Client: What surface does my binder cover? It is an 87-residue minibinder against a zinc-ribbon domain-containing protein.

Target: MSYRPIISNVEEASNNEKDGLYEFIFYLADGTECRTFYNRYPEWKMTNITRLQKTPCPVCRKDFICRCMESFRDNLQQQVIDNEWLEKAIVK

Starting binder: HRIIKRIIRIYKKKIKKILKKKTISKKEVIKLYKKIIKSVRGDKRLTRKDRIAFKYMLSMEKKMNKYHLYRQFLYQIEEILENYLNQ

Folding the sequences together gives this model.
């Protein structure tokens, strides 16, 4: 039984445009929210991901800090690429 | 308990101020974290979840060597404090 995250929306949460440091909130279809940290230059690269603790983890079900979403970094990044989520979030 | 909640709200405000700054030093993040730990460690109301969360943050302190990790650390502490307040 494996968990497969699905991004339903992405919002820009913070940026330092000069240094190319960006943060986004990923909203997943199951209600999970994650904060992601990106370097923009030379190309977009996710450096960190955390689950927002206000909702339980969809994997371990903890309603406090855990690291489960780190395992889905590559999956989430592929969805970002496939759907241009960062570009859409920044324009808005 | 009233006093501790007030102290925690003050720390949350300080965290938010630091997060608005364009530069964040590791030293100021660690200094704030140590003050928070000292304020809550004696509290009888710390749950097992709180203790696990603070122990996790100690492990992150050792690995914190980049600007994004300073911000991540602050966000995670803020959320732990919020959970603690809502018990």
């Amino acid at each position: 039984m494996s968990y497969r995250p699905i991004i339903s929306n992405v919002e820009e949460a913070s940026n330092n445009e000069k240094d190319g440091l960006y943060e986004f909130i990923f909203y997943l279809a199951d209600g999970t929210e994650c904060r992601t940290f990106y370097n923009r230059y030379p190309e977009w690269k996710m450096t960190n991901i955390t689950r927002l603790q206000k909702t339980p983890c969809p994997v371990c079900r903890k309603d406090f800090i855990c690291r489960c979403m780190e395992s889905f970094r590559d999956n989430l990044q592929q969805q970002v690429i496939d759907n241009e989520w960062l570009e859409k979030a920044i324009v808005k | 308990h009233r006093i501790i909640k007030r102290i925690i709200r003050i720390y949350k405000k300080k965290i938010k101020k630091i997060l608005k700054k364009k530069t964040i030093s590791k030293k100021e993040v660690i200094k704030l974290y140590k003050k928070i730990i000292k304020s809550v460690r004696g509290d009888k109301r710390l749950t097992r979840k709180d203790r696990i969360a603070f122990k996790y943050m100690l492990s992150m302190e050792k690995k914190m060597n980049k600007y994004h990790l300073y911000r991540q650390f602050l966000y995670q502490i803020e959320e732990i404090l919020e959970n603690y307040l809502n018990q």

Consultant: It covers strands carrying the target's L21, E23, F37 and N48, plus loops carrying Q53, F64, I65 and R67, mainly using its third and fourth helices. The structures and binding outcomes I describe all come from prediction rather than measurement. We compare each variant with the working design, the best so far.

Client: Is the Y75H/Q76N variant a better binder than the starting design?

Consultant: No, they're predicted to be on par. In helix 4, H75 still touches the target's R35, but loses tyrosine's hydrogen bonds to E23 and R35 and its packing against E23 and F37. The binder's N76 adds hydrogen bonds to target T50 and Q53, which may compensate. Neither substitution is kept.

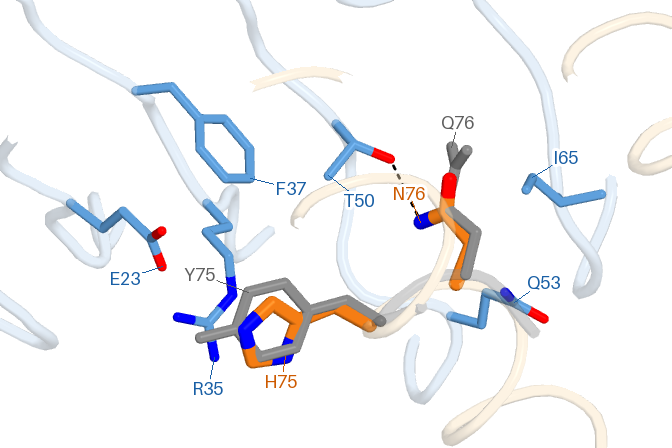
Y75H/Q76N, with old side chains gray, new ones orange, and target residues including E23, R35 and T50 blue. Only one of the repeated predictions is pictured each time, with dashes for its possible hydrogen bonds; the text counts only contacts that most of the models share.

Client: Should E79D go into affinity maturation?

Consultant: It's optional; predicted binding seems unaffected. The shorter helix 4 side chain still meets target Q53, but loses L52 and the hydrogen bond to Q53's backbone. Meanwhile, binder Y56 gains hydrogen bonds to target N48 and E70. The working design stays.

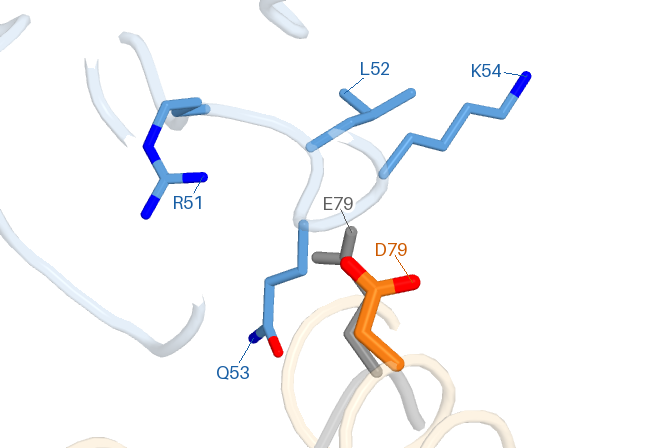
E79D beside target L52 and Q53.

Client: Does N83Q retain, exceed or fall short of the working design's binding?

Consultant: It falls far short in the prediction. N83, late in helix 4, hydrogen-bonds to target Q53. Glutamine's extra carbon may spoil that geometry, but the variant cannot be placed reliably.

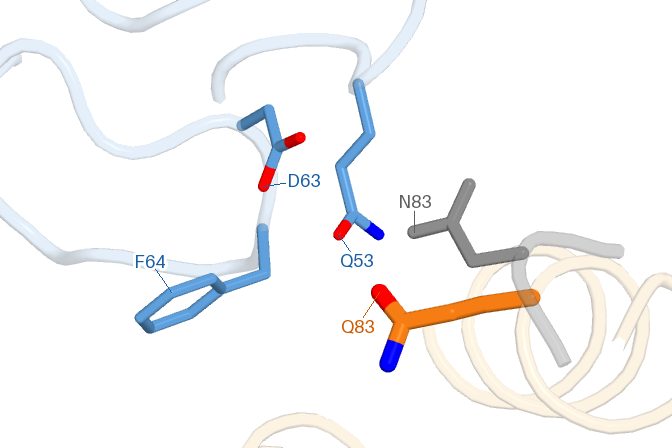
N83Q near target Q53, D63 and F64.

Client: Good or bad for binding: I80F?

Consultant: Very bad, as modelled. I80 in helix 4 only grazes target Q53, and phenylalanine finds no steady partner. The binder shifts, its H68 leaving target F37 and Y38, which suggests the ring is hard to accommodate.

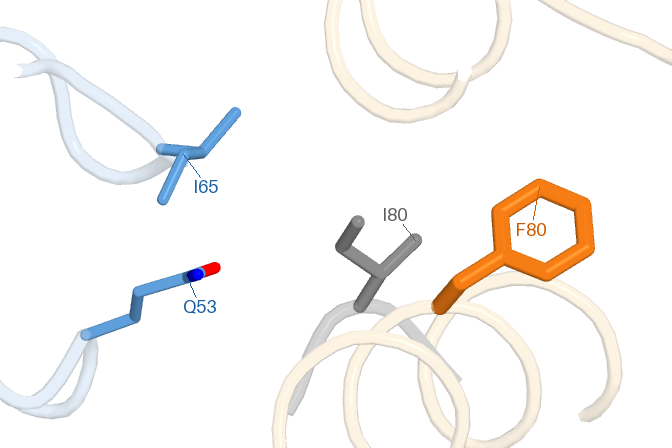
I80F near target Q53 and I65.

Client: How's binding affected by L69I/R71D?

Consultant: Very negatively, by prediction. In helix 4, L69 hardly reaches target N48, while R71 hydrogen-bonds to target S14 and forms a salt bridge with E23. No dependable arrangement emerges afterwards. Aspartate could repel E23, though neither substitution is tested alone.

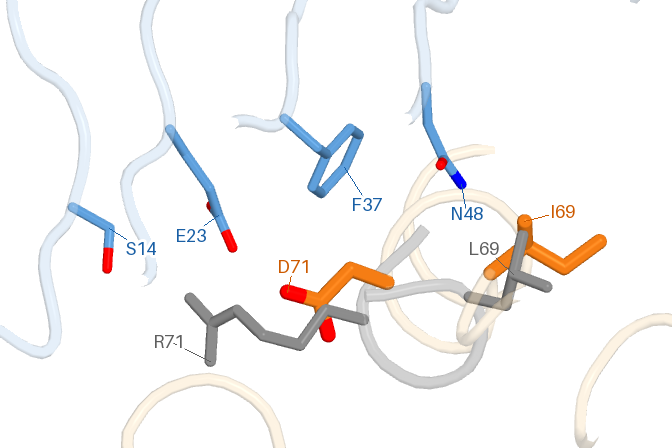
L69I/R71D laid onto the earlier pose, with target S14, E23, F37 and N48.

Client: Would binding suffer with K63R/E79Y?

Consultant: Yes, it's expected to suffer badly. The binder's loop residue K63 lies near the target's positive R67, and arginine keeps that like charge. Tyrosine puts a bulky ring where binder E79 fits against target L52 and Q53. With the variant's placement uncertain, either could be responsible.

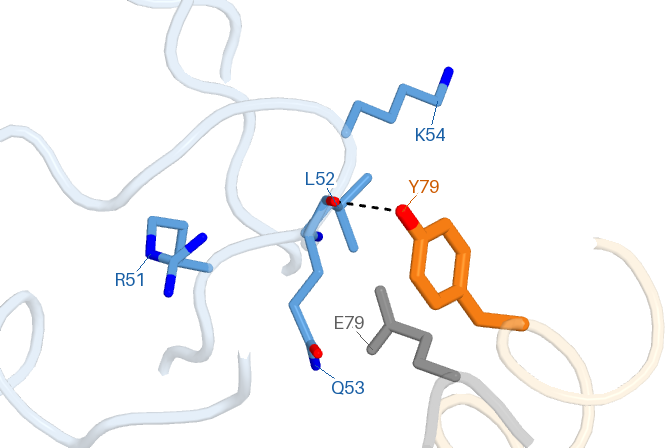
E79Y beside target L52 and Q53.

Client: Is I80T an improvement on the working design?

Consultant: No, computed binding is about level, so it isn't kept. Threonine skims target Q53 just as isoleucine does. This position seems to accept a small branched side chain more readily than a ring.

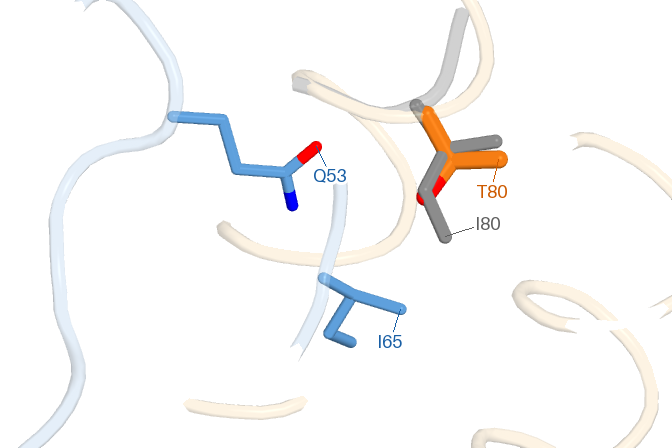
I80T near target Q53 and I65.

Client: Should M60K go forward?

Consultant: Yes; it seems to boost predicted binding greatly. Methionine here in helix 3 has no consistent target contact. Lysine packs against and hydrogen-bonds to target N48 and forms a salt bridge with E70, apparently outweighing the like charge of nearby R67. Binder Y56 also gains a hydrogen bond to that asparagine. This becomes the working design.

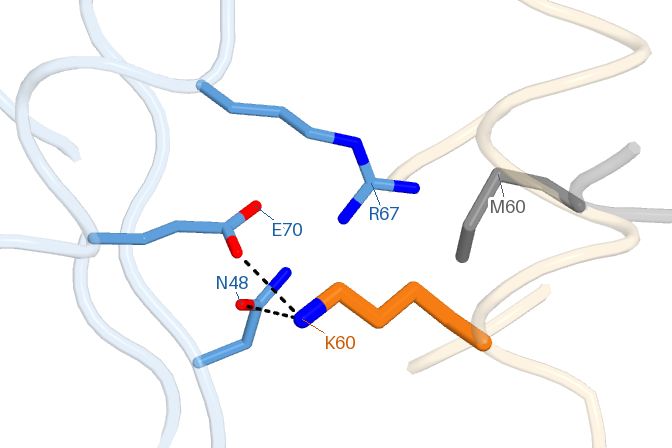
M60K with target N48, R67 and E70, the old binder laid onto the new pose.

Client: Does N65L/Y75D match, exceed or fall short of that design?

Consultant: Its predicted binding falls far short, with no trustworthy placement. The binder's loop residue N65 rests on target L21, while its Y75 covers target E23, R35 and F37. Aspartate removes the ring and could repel E23, but leucine may share the blame.

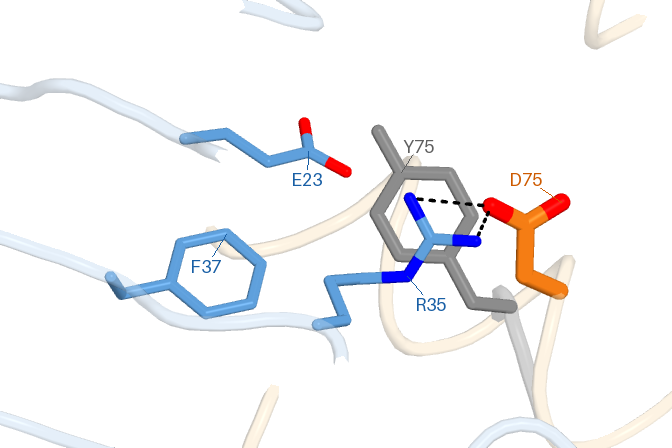
Y75D with target E23, R35 and F37.

Client: Is H68V/Y75Q good or bad for binding?

Consultant: Very bad, the prediction says. H68 in helix 4 nestles among target L21, Y22, E23 and F37, hydrogen-bonding to Y22's backbone. Removing both binder rings probably strips packing from these strands, although no clear complex emerges to show it.

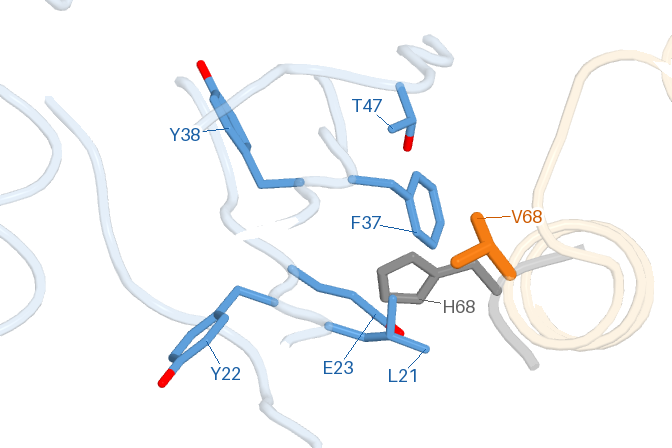
H68V among target L21, Y22, E23 and F37.

Client: What does Q76N/E79D do to binding?

Consultant: It improves predicted binding, and both substitutions join M60K in the working design. Binder N76 keeps target I65 and adds a backbone hydrogen bond with Q53. Binder D79 loses target L52 but still bonds to Q53's backbone, while binder N83 gains bonds to the backbones of target Q53 and D63. Shorter side chains may let helix 4 settle closer. Both appear in earlier neutral variants without M60K, so neither earns sole credit.

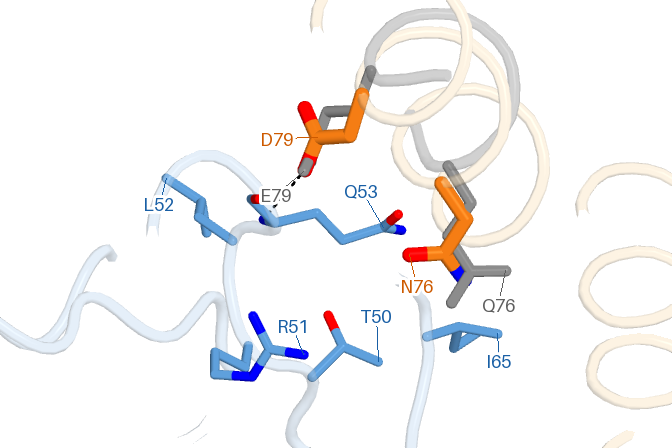
Q76N/E79D with target L52, Q53 and I65.

Client: If Y56R/I80A were made, would binding suffer?

Consultant: Yes, severely, as modelled. Y56 in helix 3 hydrogen-bonds to target N48 and E70 and lies against T50, I65 and R67. Arginine holds none of these, perhaps repelled by R67. Binder A80 still brushes target Q53, so losing tyrosine is the likelier cause, though unproven.

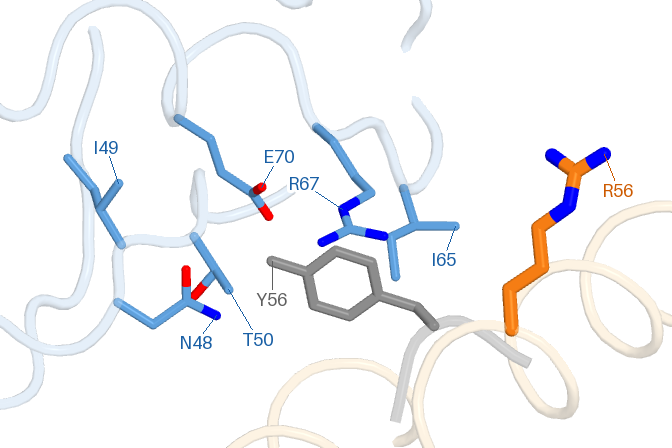
Y56R with target N48, I65, R67 and E70.

Client: Is the H68Q version a better binder?

Consultant: No, it's predicted to be much poorer, with no convincing bound arrangement. Glutamine can hydrogen-bond, but probably cannot reproduce histidine's flat fit against target L21, Y22, E23 and F37.

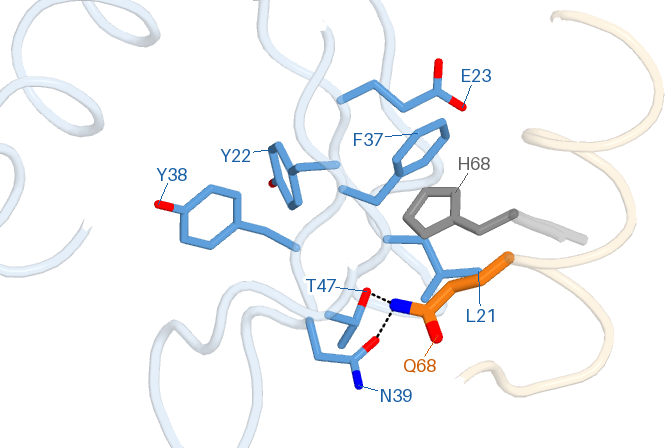
H68Q among target L21, Y22, E23 and F37.

Client: Does K49R/I80F belong in affinity maturation?

Consultant: No; it seems to undermine predicted binding. In helix 3, R49 preserves lysine's salt bridge to target D63 and its packing against F64. Binder F80 now reaches target Q53, F64 and I65. These contacts don't explain the decline, though phenylalanine also fares poorly alone.

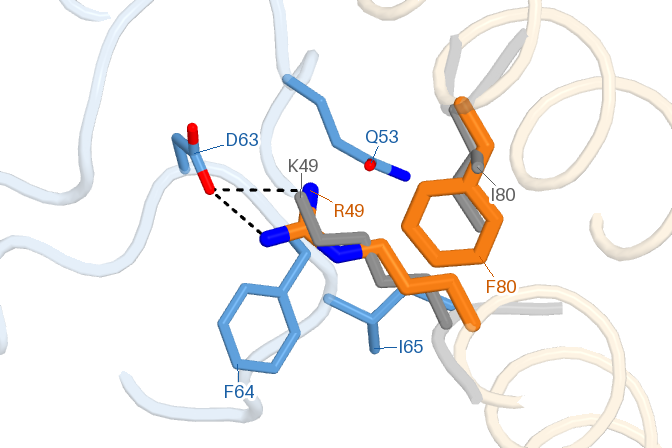
K49R/I80F with target Q53, D63, F64 and I65.

Client: Does Q72I retain, exceed or fall short of the working design's binding?

Consultant: It's computed to fall far short. Q72 in helix 4 lies against target F37 and T50 and hydrogen-bonds to N48. Isoleucine touches F37 and N48 but loses T50 and cannot make that bond, which probably matters here.

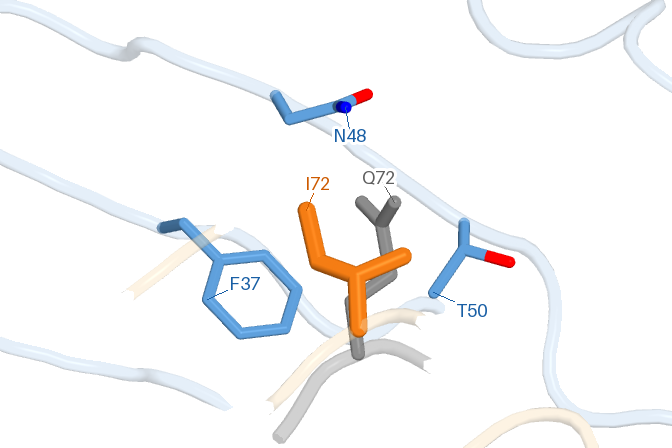
Q72I with target F37, N48 and T50.

Client: Good or bad: I52H/Q72R?

Consultant: Very bad for predicted binding. In helix 3, H52 keeps target F64 but loses I65. Binder R72 retains glutamine's partners, yet binder Y56 and K60 lose their hydrogen bonds to target N48. The longer arginine may disturb that network, though its effect isn't isolated.

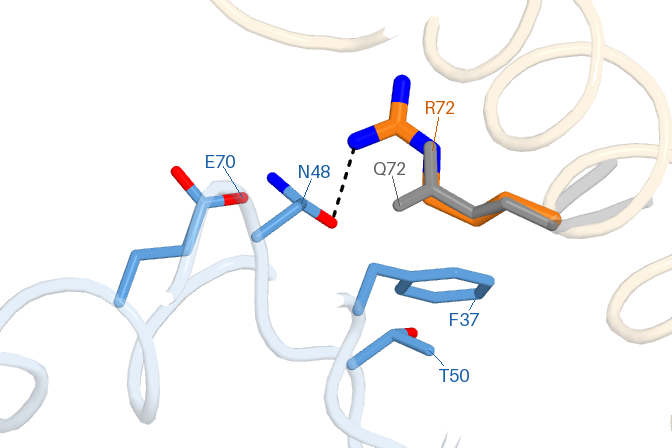
Q72R with target F37, N48, T50 and E70.

Client: How's binding affected by M64Q?

Consultant: Negatively, with a large predicted drop. This binder loop methionine touches target F37 and N48; glutamine keeps only N48. Binder S59 also loses its hydrogen bond to target R67. A polar amide presumably suits the target's aromatic ring less well.

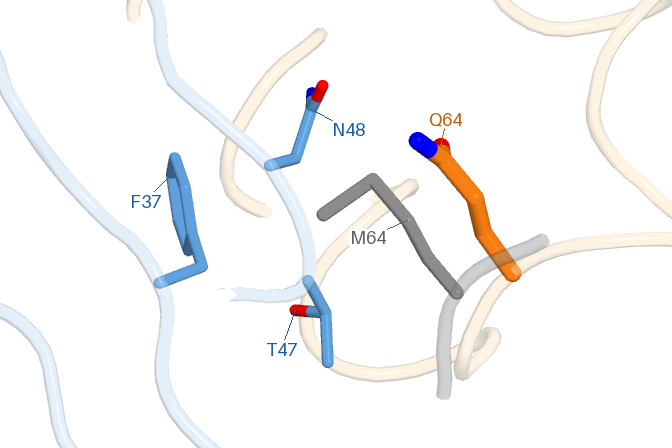
M64Q with target F37, T47 and N48.

Client: Would binding suffer with H68R?

Consultant: Yes, it's expected to suffer greatly. Arginine keeps target L21 and F37 and hydrogen-bonds to T47, but loses Y22 and E23. The binder shifts, and its Y56 and K60 lose their bonds to target N48. Histidine's compact shape again seems important.

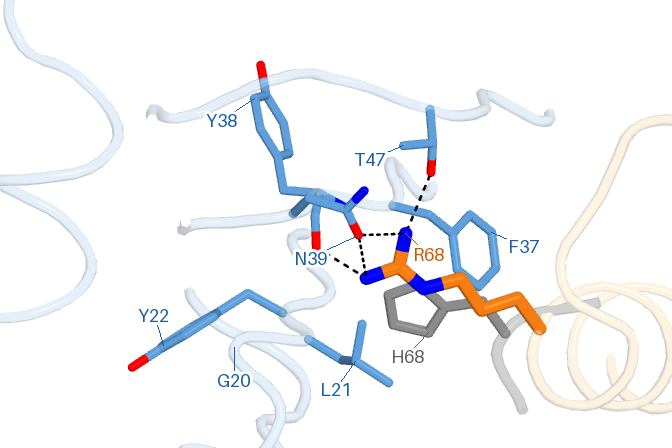
H68R with target L21, Y22, F37 and T47.

Client: Which design comes out best overall?

Consultant: M60K/Q76N/E79D, which has a confidently modelled interface and is predicted to bind far better than the start.

Final binder: HRIIKRIIRIYKKKIKKILKKKTISKKEVIKLYKKIIKSVRGDKRLTRKDRIAFKYMLSKEKKMNKYHLYRQFLYNIEDILENYLNQ

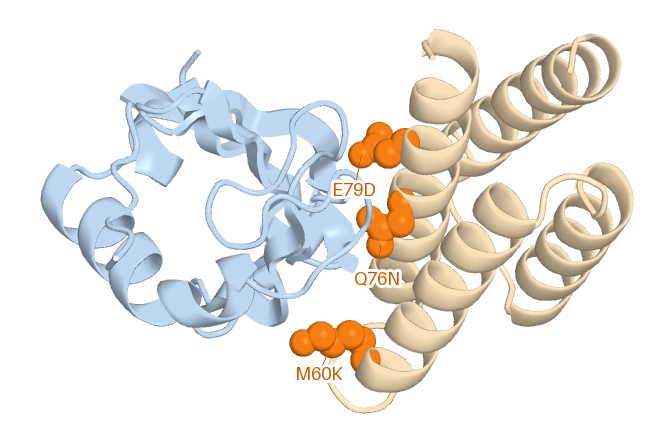
The final complex, target pale blue and binder pale orange, with the substituted side chains as orange spheres.

Client: So what does this target want from a binder?

Consultant: The predictions favor a polar network around target N48 and E70, supplied by the binder's Y56, K60 and Q72; the lysine gives the clearest gain. Over the strands around target F37, they favor the binder's hydrophobic M64, compact H68 and probably a ring at 75, with its positive R71 facing target E23.

Along the target's loops, they favor the binder's positive K49, hydrophobic I52 and short polar N76, D79 and N83. They argue against phenylalanine at binder position 80, lengthening 83, replacing H68, a polar amide at 64 or a hydrophobic residue at 72. Acids facing target E23 also look unfavorable, though that evidence comes only from paired substitutions.